# Nanobody mutations against a ribokinase, explained trial by trial

The target is ribokinase from Ktedonobacterales, possibly a single domain of it.

Target sequence: MSRQPDFLTLGHVTRDVQADGSFTLGGTVTFAAQTAYHLGLAVAVVTCADAEVARLLLEALPGIALQICPSPQTTTFANRYHEGFRTQYLYERAVDIVETDIPWIGVTALALFSLVL

Starting nanobody: QVQLVESGGGLVQAGGSLRLSCAASGSTISTMNMGWYRQAPGKQRELVAVIRTDGATKYADSVEGRSTISSDNAKNTVYLQLSSLKPEDTAVYYCNALFRARDVGGGIRVYWGQGTQVTVSS

This is the structural model for those sequences.
């Protein structure tokens, strides 16, 4: 039987585009999930992303239960530097995570969240 | 920093076989999850195969049974062997690397190669 998660995280995974065209997959949800997993917890993530990012997450986060709501876009940021200041631009935003996406169970071990826009 | 260079694409007859190579530099493949994706014209890029750092492999249903991903750590190169090729396998094939950066920010780094064209004729 699958174990219920000790730690459930909700939030958008992010694609952070670099100046060279490469990207990093991030978001507080992925960092929190990885940290909890390395501490030995049973971890689940709820997020929304496009099909490519969904597949990359499945390959990058083995051992973490992923519930990925399909979205036509993945939340995507880029950083630009002007005269020593950094500006972060939002290029795309995934669909909102809604209550029906949450694996419900009378969860009392609830987590946290990077529902920050 | 990490660079991935694919080779081995080309024109091949249906039913034939092809081996694609992905030479990596800037990091060792033993520390990265390596994979192959493909993109046919007008379609989204899709997974073909992955080999993880522990050697575990995974294949898309569309190529299961007729593809093999493998690695050669001494040559820092990952291979994709395709057999029983079909016209539907015609695509640009991309090598991919994923690893967790331990530096500032600590995200999942994603690198892609430039791609190699595979064309399967009937």
């Amino acid at each position: 039987m699958s174990r219920q998660p000790d730690f459930l995280t909700l939030g958008h995974v992010t694609r952070d585009v670099q100046a060279d065209g490469s990207f990093t997959l991030g978001g507080t949800v992925t960092f929190a999930a990885q940290t909890a997993y390395h501490l030995g917890l049973a971890v689940a993530v709820v997020t929304c992303a496009d099909a490519e990012v969904a597949r990359l997450l499945l390959e990058a986060l083995p051992g973490i239960a992923l519930q990925i709501c399909p979205s036509p876009q993945t939340t995507t940021f880029a950083n630009r530097y002007h005269e020593g200041f950094r500006t972060q631009y939002l290029y795309e935003r995934a669909v909102d995570i809604v209550e029906t996406d949450i694996p419900w169970i009378g969860v009392t071990a609830l987590a946290l969240f990077s529902l920050v826009l | 920093q990490v660079q991935l260079v694919e080779s081995g694409g080309g024109l091949v007859q249906a039913g034939g076989s092809l081996r694609l190579s992905c030479a990596a530099s800037g990091s060792t493949i033993s520390t990265m999850n390596m994979g192959w994706y493909r993109q046919a014209p007008g379609k989204q890029r899709e997974l073909v195969a992955v080999i993880r750092t522990d050697g575990a492999t995974k294949y898309a249903d569309s190529v299961e049974g007729r593809s093999t991903i493998s690695s050669d750590n001494a040559k820092n190169t990952v291979y994709l062997q395709l057999s029983s090729l079909k016209p539907e396998d015609t695509a640009v094939y991309y090598c991919n690397a994923l690893f967790r950066a331990r530096d500032v920010g600590g995200g999942i780094r994603v690198y892609w190669g430039q791609g190699t064209q595979v064309t399967v004729s009937s």

Everything here, structures and outcomes alike, is a computer prediction that no experiment has checked.

## 1. R52Y and L98G

The parent here is the starting nanobody. Mutating Arg52 in CDR2 to tyrosine and Leu98 in CDR3 to glycine gave a design that ranked far lower, so the parent stayed. Arg52 had formed a salt bridge with the target's Glu59, while Leu98 had packed against Leu56, Glu59 and Ala60. With both changed, the model could no longer place the nanobody reliably. One likely factor is that glycine has no side chain with which to cover that patch, though the pair can't be separated.

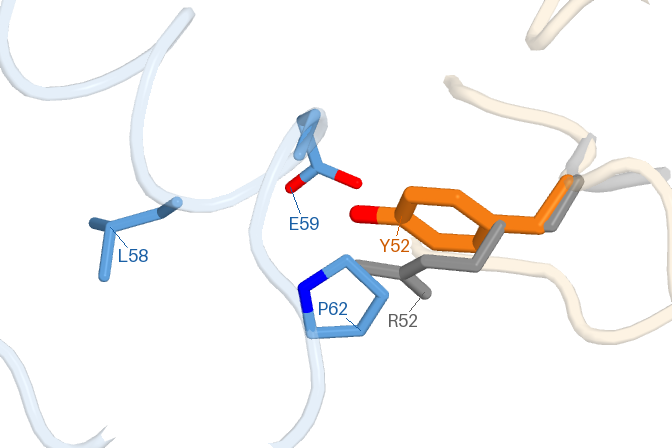
Close-up of R52Y near the target's Leu58, Glu59 and Pro62, with the old side chain in gray, the new one in orange and target residues in blue. Each close-up shows one of several predicted models, with close polar atoms joined by dashes; only those that persist from model to model count as bonds in the text.

## 2. G105R, G107L and R109L

These three CDR3 mutations, made together on the same parent, sent computed binding down by a large margin, and none was kept. The old residues had done little: Gly105 had no steady contact, Gly107 brushed the target's Thr24 and Leu25, and Arg109 brushed Phe23 and Thr24. The new design had no trustworthy pose, so there are no new contacts to read. Perhaps the bulk added at Gly107 was poorly tolerated beside the target strand, but any of the three could be responsible.

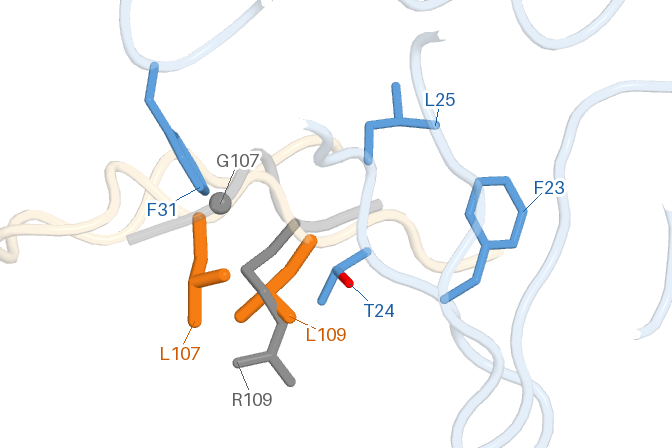
Close-up of R109L and G107L with the target's Phe23, Thr24, Leu25 and Phe31.

## 3. R100H and G106I

This CDR3 pair scored about level with the parent, which therefore remained in place. Arg100 had lightly touched the target's Gln34, His38 and Ala60; His100 still touched Gln34 and Ala60 but not His38. Gly106 had grazed Phe31, and Ile106 made no steady contact at all. Elsewhere, the nanobody's Lys58 now packed against Glu59. Little was lost or gained, which suits a flat result: weak contacts were exchanged for equally weak ones.

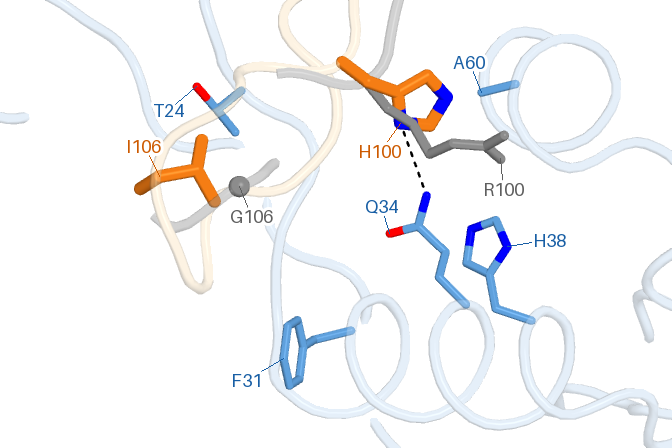
Close-up of R100H and G106I with the target's Thr24, Phe31, Gln34, His38 and Ala60.

## 4. R52K and I108L

With Arg52 in CDR2 changed to lysine and Ile108 in CDR3 to leucine, the design was expected to be a much weaker binder, and the parent was kept. Arg52 had its salt bridge to the target's Glu59. Ile108 had paired backbone to backbone with Leu25 while its side chain packed against Leu25, Ala60 and Leu61. The model gave no dependable pose for the new pair. Both swaps are conservative, since lysine keeps the positive charge and leucine keeps the size and greasiness of isoleucine, so side-chain shape may matter here. The contacts don't say at which position.

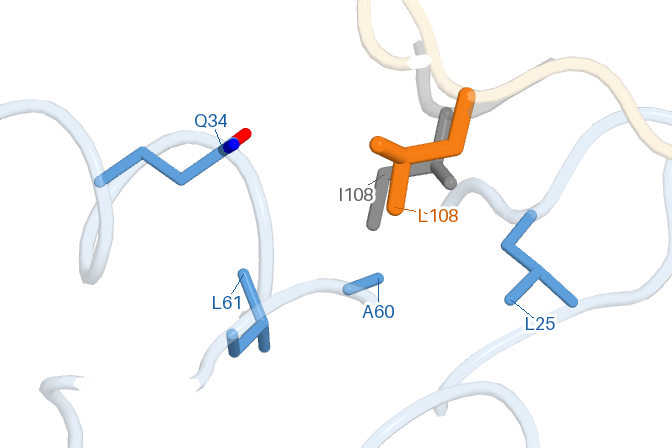
Close-up of I108L with the target's Leu25, Gln34, Ala60 and Leu61.

## 5. G106I, G107W and V110F

This CDR3 triple scored far below the parent and was dropped. Gly106 and Gly107 had made only glancing contacts, the first with the target's Phe31, the second with Thr24 and Leu25. Val110 had done much more, with a backbone-to-backbone hydrogen bond to Phe23 and packing against Phe23, Leu25 and Leu56. The model lost confidence in the whole arrangement. G106I had been harmless alongside R100H in trial 3, so suspicion falls on the other two, both of which put a large aromatic ring where a small residue had been.

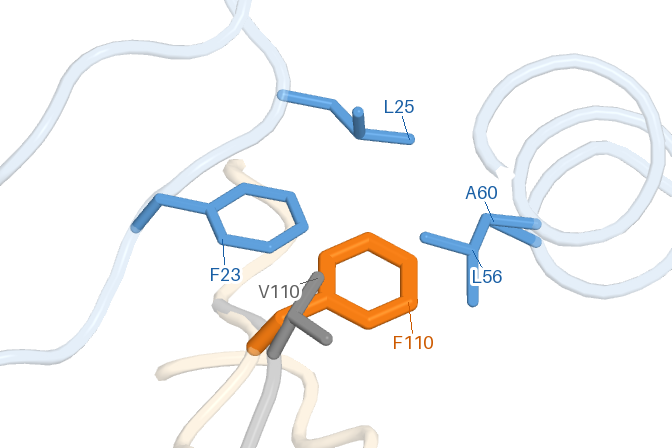
Close-up of V110F with the target's Phe23, Leu25, Leu56 and Ala60.

## 6. V104P and G105R

Changing these CDR3 neighbors to proline and arginine made the modelled interaction stronger, and this design became the new parent. Neither Val104 nor Gly105 had made steady contact with the target. Now Pro104 packed against Phe31 and Gln34, and Arg105 also packed against Phe31. Arg100, itself unchanged, gained a side-chain hydrogen bond to the backbone of Ala60. A plausible reading is that two idle positions were put to work on the exposed ring of Phe31. G105R had also been part of the failed trio in trial 2, so it may depend on its surroundings.

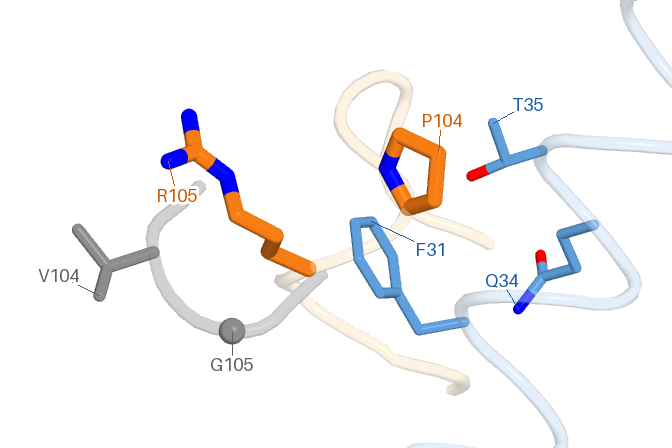
Close-up of V104P and G105R with the target's Phe31, Gln34 and Thr35.

## 7. L98Y and V110L

Built on the new parent, this CDR3 pair ranked far lower and was not carried forward. Leu98 had packed against the target's Leu56, Glu59 and Ala60, and Val110 had held its backbone hydrogen bond to Phe23 while packing against Phe23, Leu25 and Leu56. No confident placement came back for either replacement. Both new side chains are larger than the ones they replaced, which may be too much for a closely packed surface, but the two effects can't be told apart.

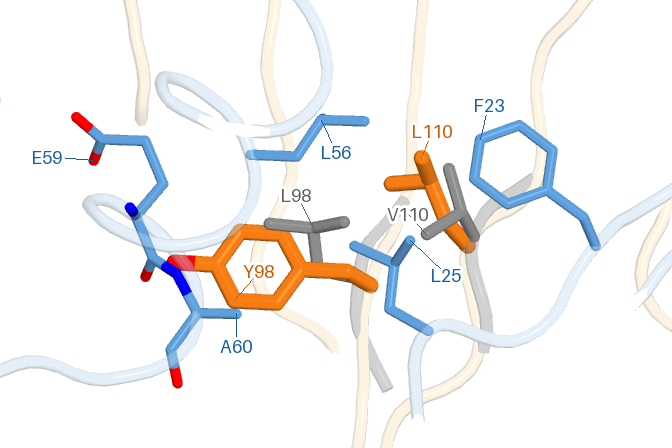
Close-up of V110L and L98Y with the target's Phe23, Leu25, Leu56, Glu59 and Ala60.

## 8. L98F, P104S and R109L

These three CDR3 mutations brought a steep drop in computed binding, and the parent stayed. Leu98 had covered Leu56, Glu59 and Ala60 on the target, Pro104 had packed against Phe31 and Gln34, and Arg109 had only brushed Phe23 and Thr24. The predicted complex was too uncertain to show what replaced them. Serine is small and polar, so it probably offers Phe31 less than proline does; how much that counted beside the other two changes is unknown.

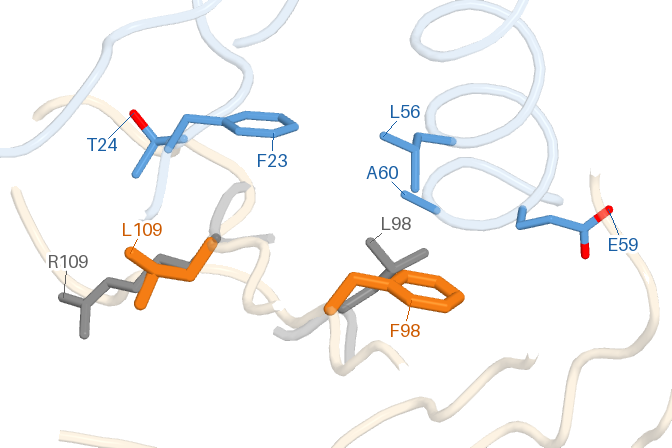
Close-up of L98F and R109L with the target's Phe23, Thr24, Leu56, Glu59 and Ala60.

## 9. R105Y and V110M

Here Arg105 became tyrosine and Val110 became methionine, both in CDR3, and the design was expected to bind far more weakly than the parent, which was retained. Arg105 had packed against the target's Phe31. Val110 had its backbone hydrogen bond to Phe23 and its packing against Phe23, Leu25 and Leu56. Again the model could not settle on a pose. Tyrosine could in principle still stack on Phe31, so the longer methionine is the likelier problem, though this pair doesn't prove it.

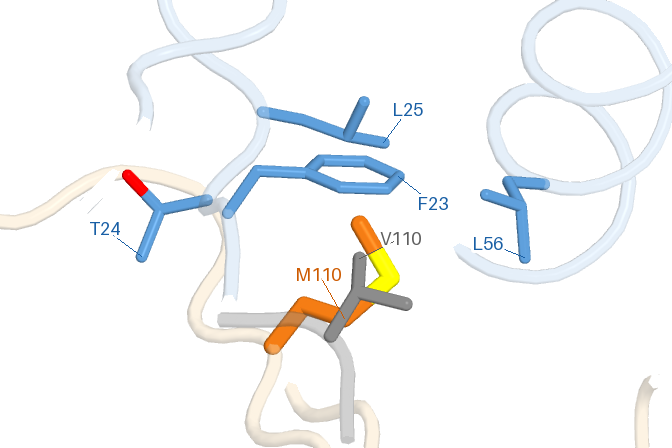
Close-up of V110M with the target's Phe23, Thr24, Leu25 and Leu56.

## 10. K58R and L98V

With Lys58 in CDR2 changed to arginine and Leu98 in CDR3 to valine, the design scored above its parent and replaced it. Arg58 kept the salt bridge to the target's Glu59, although it also sat near Arg55, a like charge. Val98 only skimmed Leu56 and Ala60, where leucine had packed firmly. In exchange, the nanobody's framework Tyr37 now packed against Leu56. Perhaps the smaller valine made room for that tyrosine, but the gain belongs to the pair.

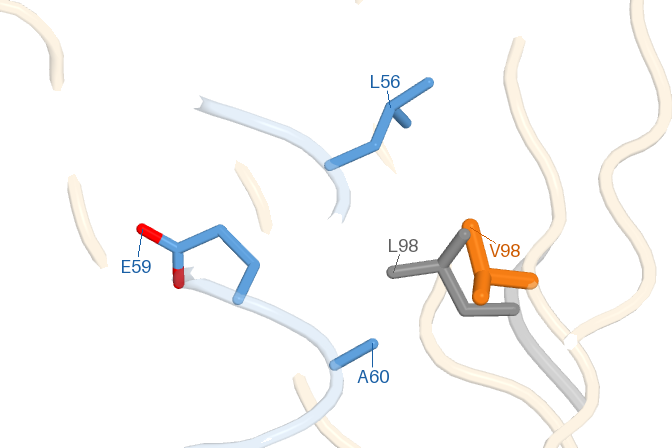
Close-up of L98V with the target's Leu56, Glu59 and Ala60.

## 11. V50L and Y111F

Mutating Val50 in CDR2 to leucine and Tyr111 in CDR3 to phenylalanine left the predicted ranking essentially unchanged, so the parent was kept. Leu50 packed against the target's Glu59 just as valine had, and Phe111 packed against Ser22 just as tyrosine had. Arg58 added some packing on Glu59. Phenylalanine is tyrosine without the hydroxyl, so that group appears to contribute little here; the ring seems to do the work.

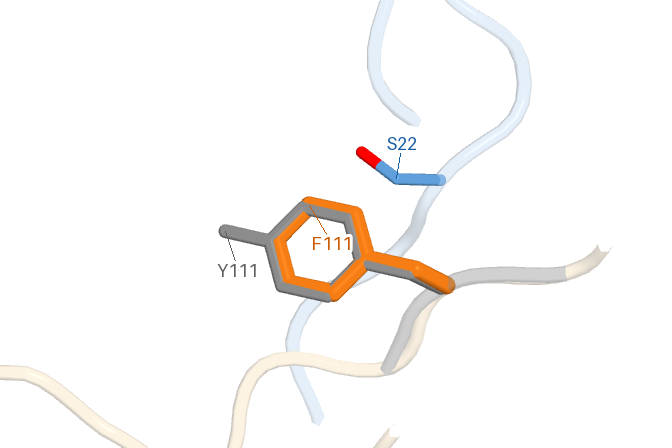
Close-up of Y111F with the target's Ser22.

## 12. P104Y and I108W

This CDR3 pair ranked far below the parent and was discarded. Pro104 had packed against the target's Phe31 and Gln34. Ile108 had its backbone-to-backbone hydrogen bond with Leu25 and packed against Ala60 and Leu61. Neither new residue could be placed with any confidence. Tryptophan is much larger than isoleucine and may not fit between those neighbors, but the tyrosine at 104 could have hurt as well.

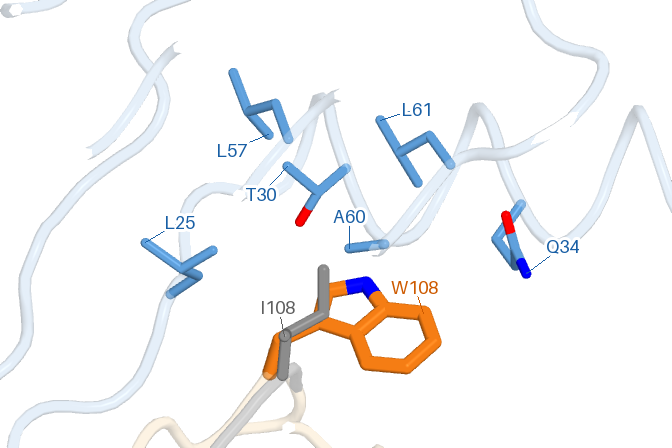
Close-up of I108W with the target's Leu25, Thr30, Gln34, Leu57, Ala60 and Leu61.

## 13. N33I, I108Y and R109V

One CDR1 mutation, N33I, joined two in CDR3, and the modelled interaction came out weaker, so the parent remained. The side chain of Asn33 had hydrogen-bonded to the backbone of the target's Glu59; Ile33 merely grazed Glu59 and Ala60. Tyr108 kept the backbone bond to Leu25 and the packing on Ala60 and Leu61, and added a hydrogen bond to Gln34. Val109 brushed Phe23 and Thr24 as arginine had. Arg52 picked up a bond to the Glu59 backbone, but Arg100 lost its contacts with Ala60 and Leu61, and Pro104 let go of Gln34. The losses probably outweighed the gains.

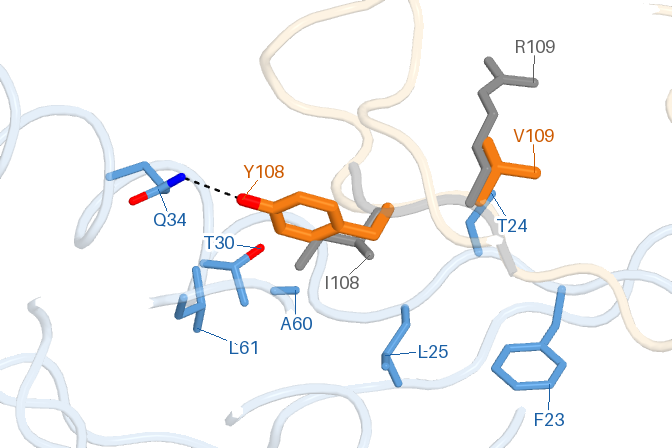
Close-up of I108Y and R109V with the target's Phe23, Thr24, Leu25, Thr30, Gln34, Ala60 and Leu61.

## 14. R58F and V110L

Replacing Arg58 in CDR2 with phenylalanine and Val110 in CDR3 with leucine pushed computed binding far down, and the parent stood. Arg58 had its salt bridge to the target's Glu59, despite the nearby Arg55. Val110 had its usual backbone bond to Phe23 and packing on Phe23, Leu25 and Leu56. The pose was no longer reliable. Phenylalanine carries no charge to pair with Glu59, which may be part of the reason, with V110L a second suspect.

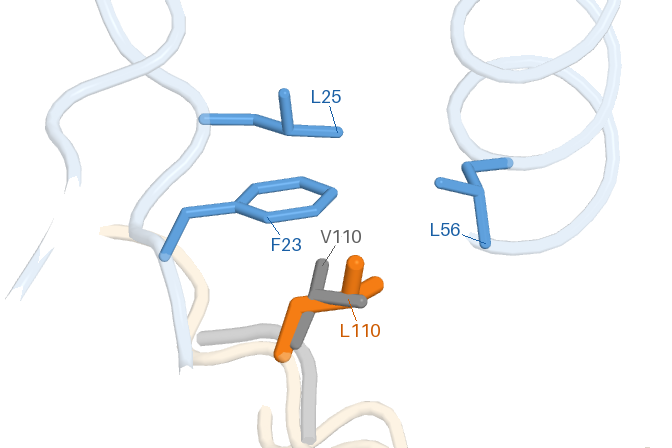
Close-up of V110L with the target's Phe23, Leu25 and Leu56.

## 15. R52Y and R102Y

Swapping Arg52 in CDR2 and Arg102 in CDR3 for tyrosines gave a design that scored far below the parent, which was kept. In this parent, Arg52 packed against the target's Pro62 and Arg102 touched nothing steadily. Tyr52 gained packing and a hydrogen bond with Glu59, and Tyr102 grazed His38. Meanwhile Val50 lost its packing on Glu59 and Trp112 its packing on Glu52. The contacts don't really explain so large a fall.

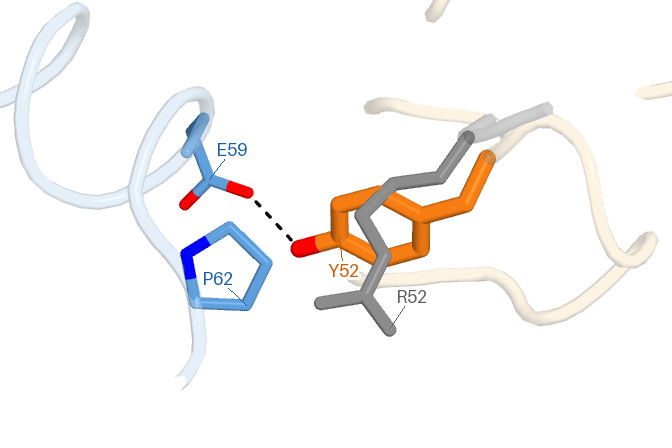
Close-up of R52Y with the target's Glu59 and Pro62.

## 16. N96Q, G107R and Y111S

These three CDR3 mutations were expected to make a much weaker binder, and the parent was retained. Asn96 had brushed the target's Leu56, and Gln96 brushed Glu52 instead. Arg107 packed against Thr24, more than glycine had managed. Ser111 only touched Ser22, where tyrosine had packed. Asn33 also lost its hydrogen bond to the Glu59 backbone, and Tyr37 its packing on Arg55 and Leu56. Serine lacks the ring that phenylalanine preserved in trial 11, a probable but unisolated cause.

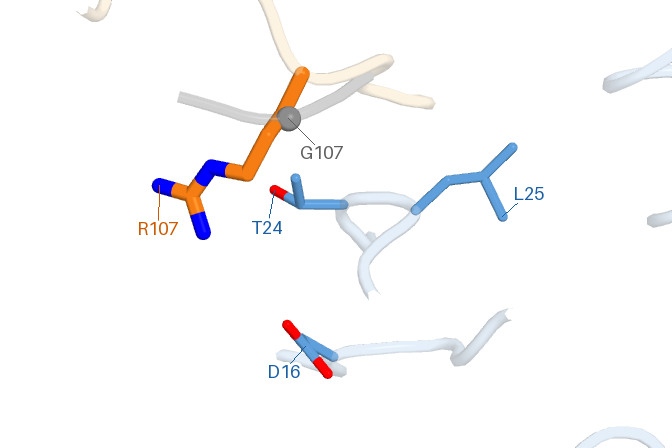
Close-up of G107R with the target's Asp16, Thr24 and Leu25.

## 17. A56G, F99I and R100V

With Ala56 in CDR2 changed to glycine, and Phe99 and Arg100 in CDR3 to isoleucine and valine, the design ranked higher and became the new parent. Positions 56 and 99 had no steady target contact before or after. Arg100 had hydrogen-bonded to the backbone of the target's Ala60 and packed on Leu61; Val100 packed on Ala60 instead. Asn33 lost its bond to the Glu59 backbone. On paper that is fewer contacts, so the improvement isn't explained by them, although a small greasy valine does suit an alanine.

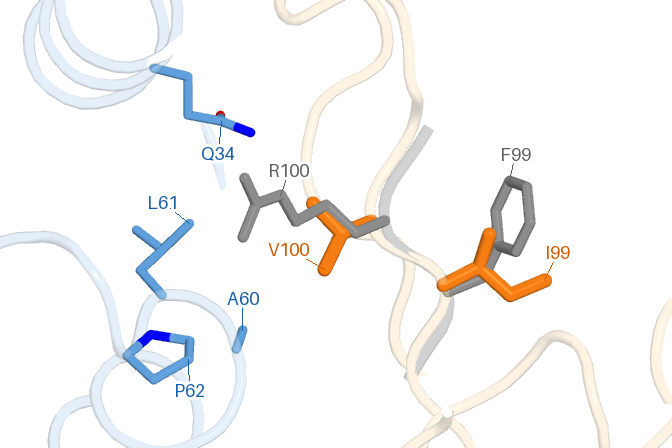
Close-up of R100V and F99I with the target's Gln34, Ala60, Leu61 and Pro62.

## 18. I108L and Y111S

This CDR3 pair left the modelled interaction far weaker than the parent's, and it was not adopted. Leu108 kept the backbone bond to the target's Leu25 and packed on Leu25, Ala60 and Leu61, at least as much contact as isoleucine had made. Ser111 only skimmed Ser22, where tyrosine had packed, and Val100 lost its hold on Ala60. Losing the aromatic ring at 111 is the more visible damage, but leucine at 108 can't be cleared.

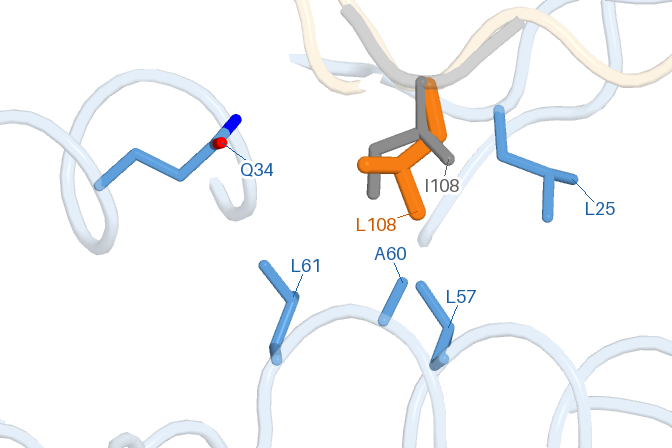
Close-up of I108L with the target's Leu25, Gln34, Leu57, Ala60 and Leu61.

## The best design overall

The design from trial 17 finished on top, predicted to be a far stronger binder than the starting nanobody. It carries V104P, G105R, K58R, L98V, A56G, F99I and R100V.

Final sequence: QVQLVESGGGLVQAGGSLRLSCAASGSTISTMNMGWYRQAPGKQRELVAVIRTDGGTRYADSVEGRSTISSDNAKNTVYLQLSSLKPEDTAVYYCNAVIVARDPRGGIRVYWGQGTQVTVSS

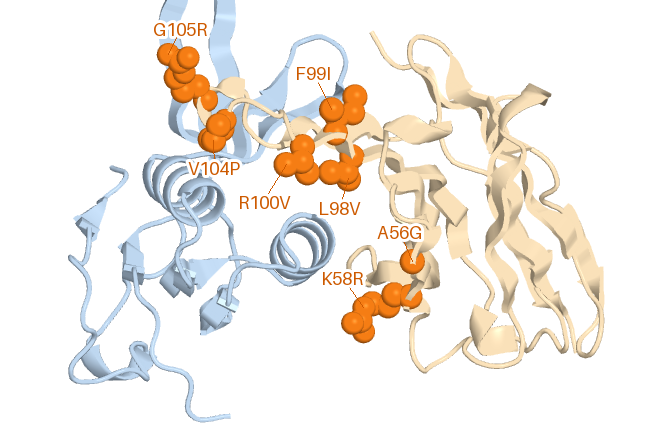
The whole final complex, with the target in pale blue, the nanobody in pale orange and the side chains that differ from the start as orange spheres.

## What this target wants from a binder

The predictions favor a compact, greasy CDR3 edge against the target's Phe23 to Leu25 strand. Val110 is central: phenylalanine, leucine and methionine there all came with large drops, always in company with other mutations. Keep isoleucine at 108 too, since leucine, tryptophan and tyrosine each appeared only in weaker designs. Position 111 seems to need an aromatic ring, with or without its hydroxyl, and not serine.

Around the target's Glu59, positive charge looks useful. Arginine at 58 served well and phenylalanine did not, while neither tyrosine nor lysine was a successful stand-in for Arg52. Near Leu56 and Ala60, small greasy residues fit: valine at 98 and 100 came with gains, whereas glycine, tyrosine and phenylalanine at 98 came with losses. Proline at 104 and arginine at 105 give Phe31 something to pack against.

Avoid adding bulk at Gly107, and be wary of replacing Arg109 with a greasy residue; every design that tried either one fell, though never through that mutation alone.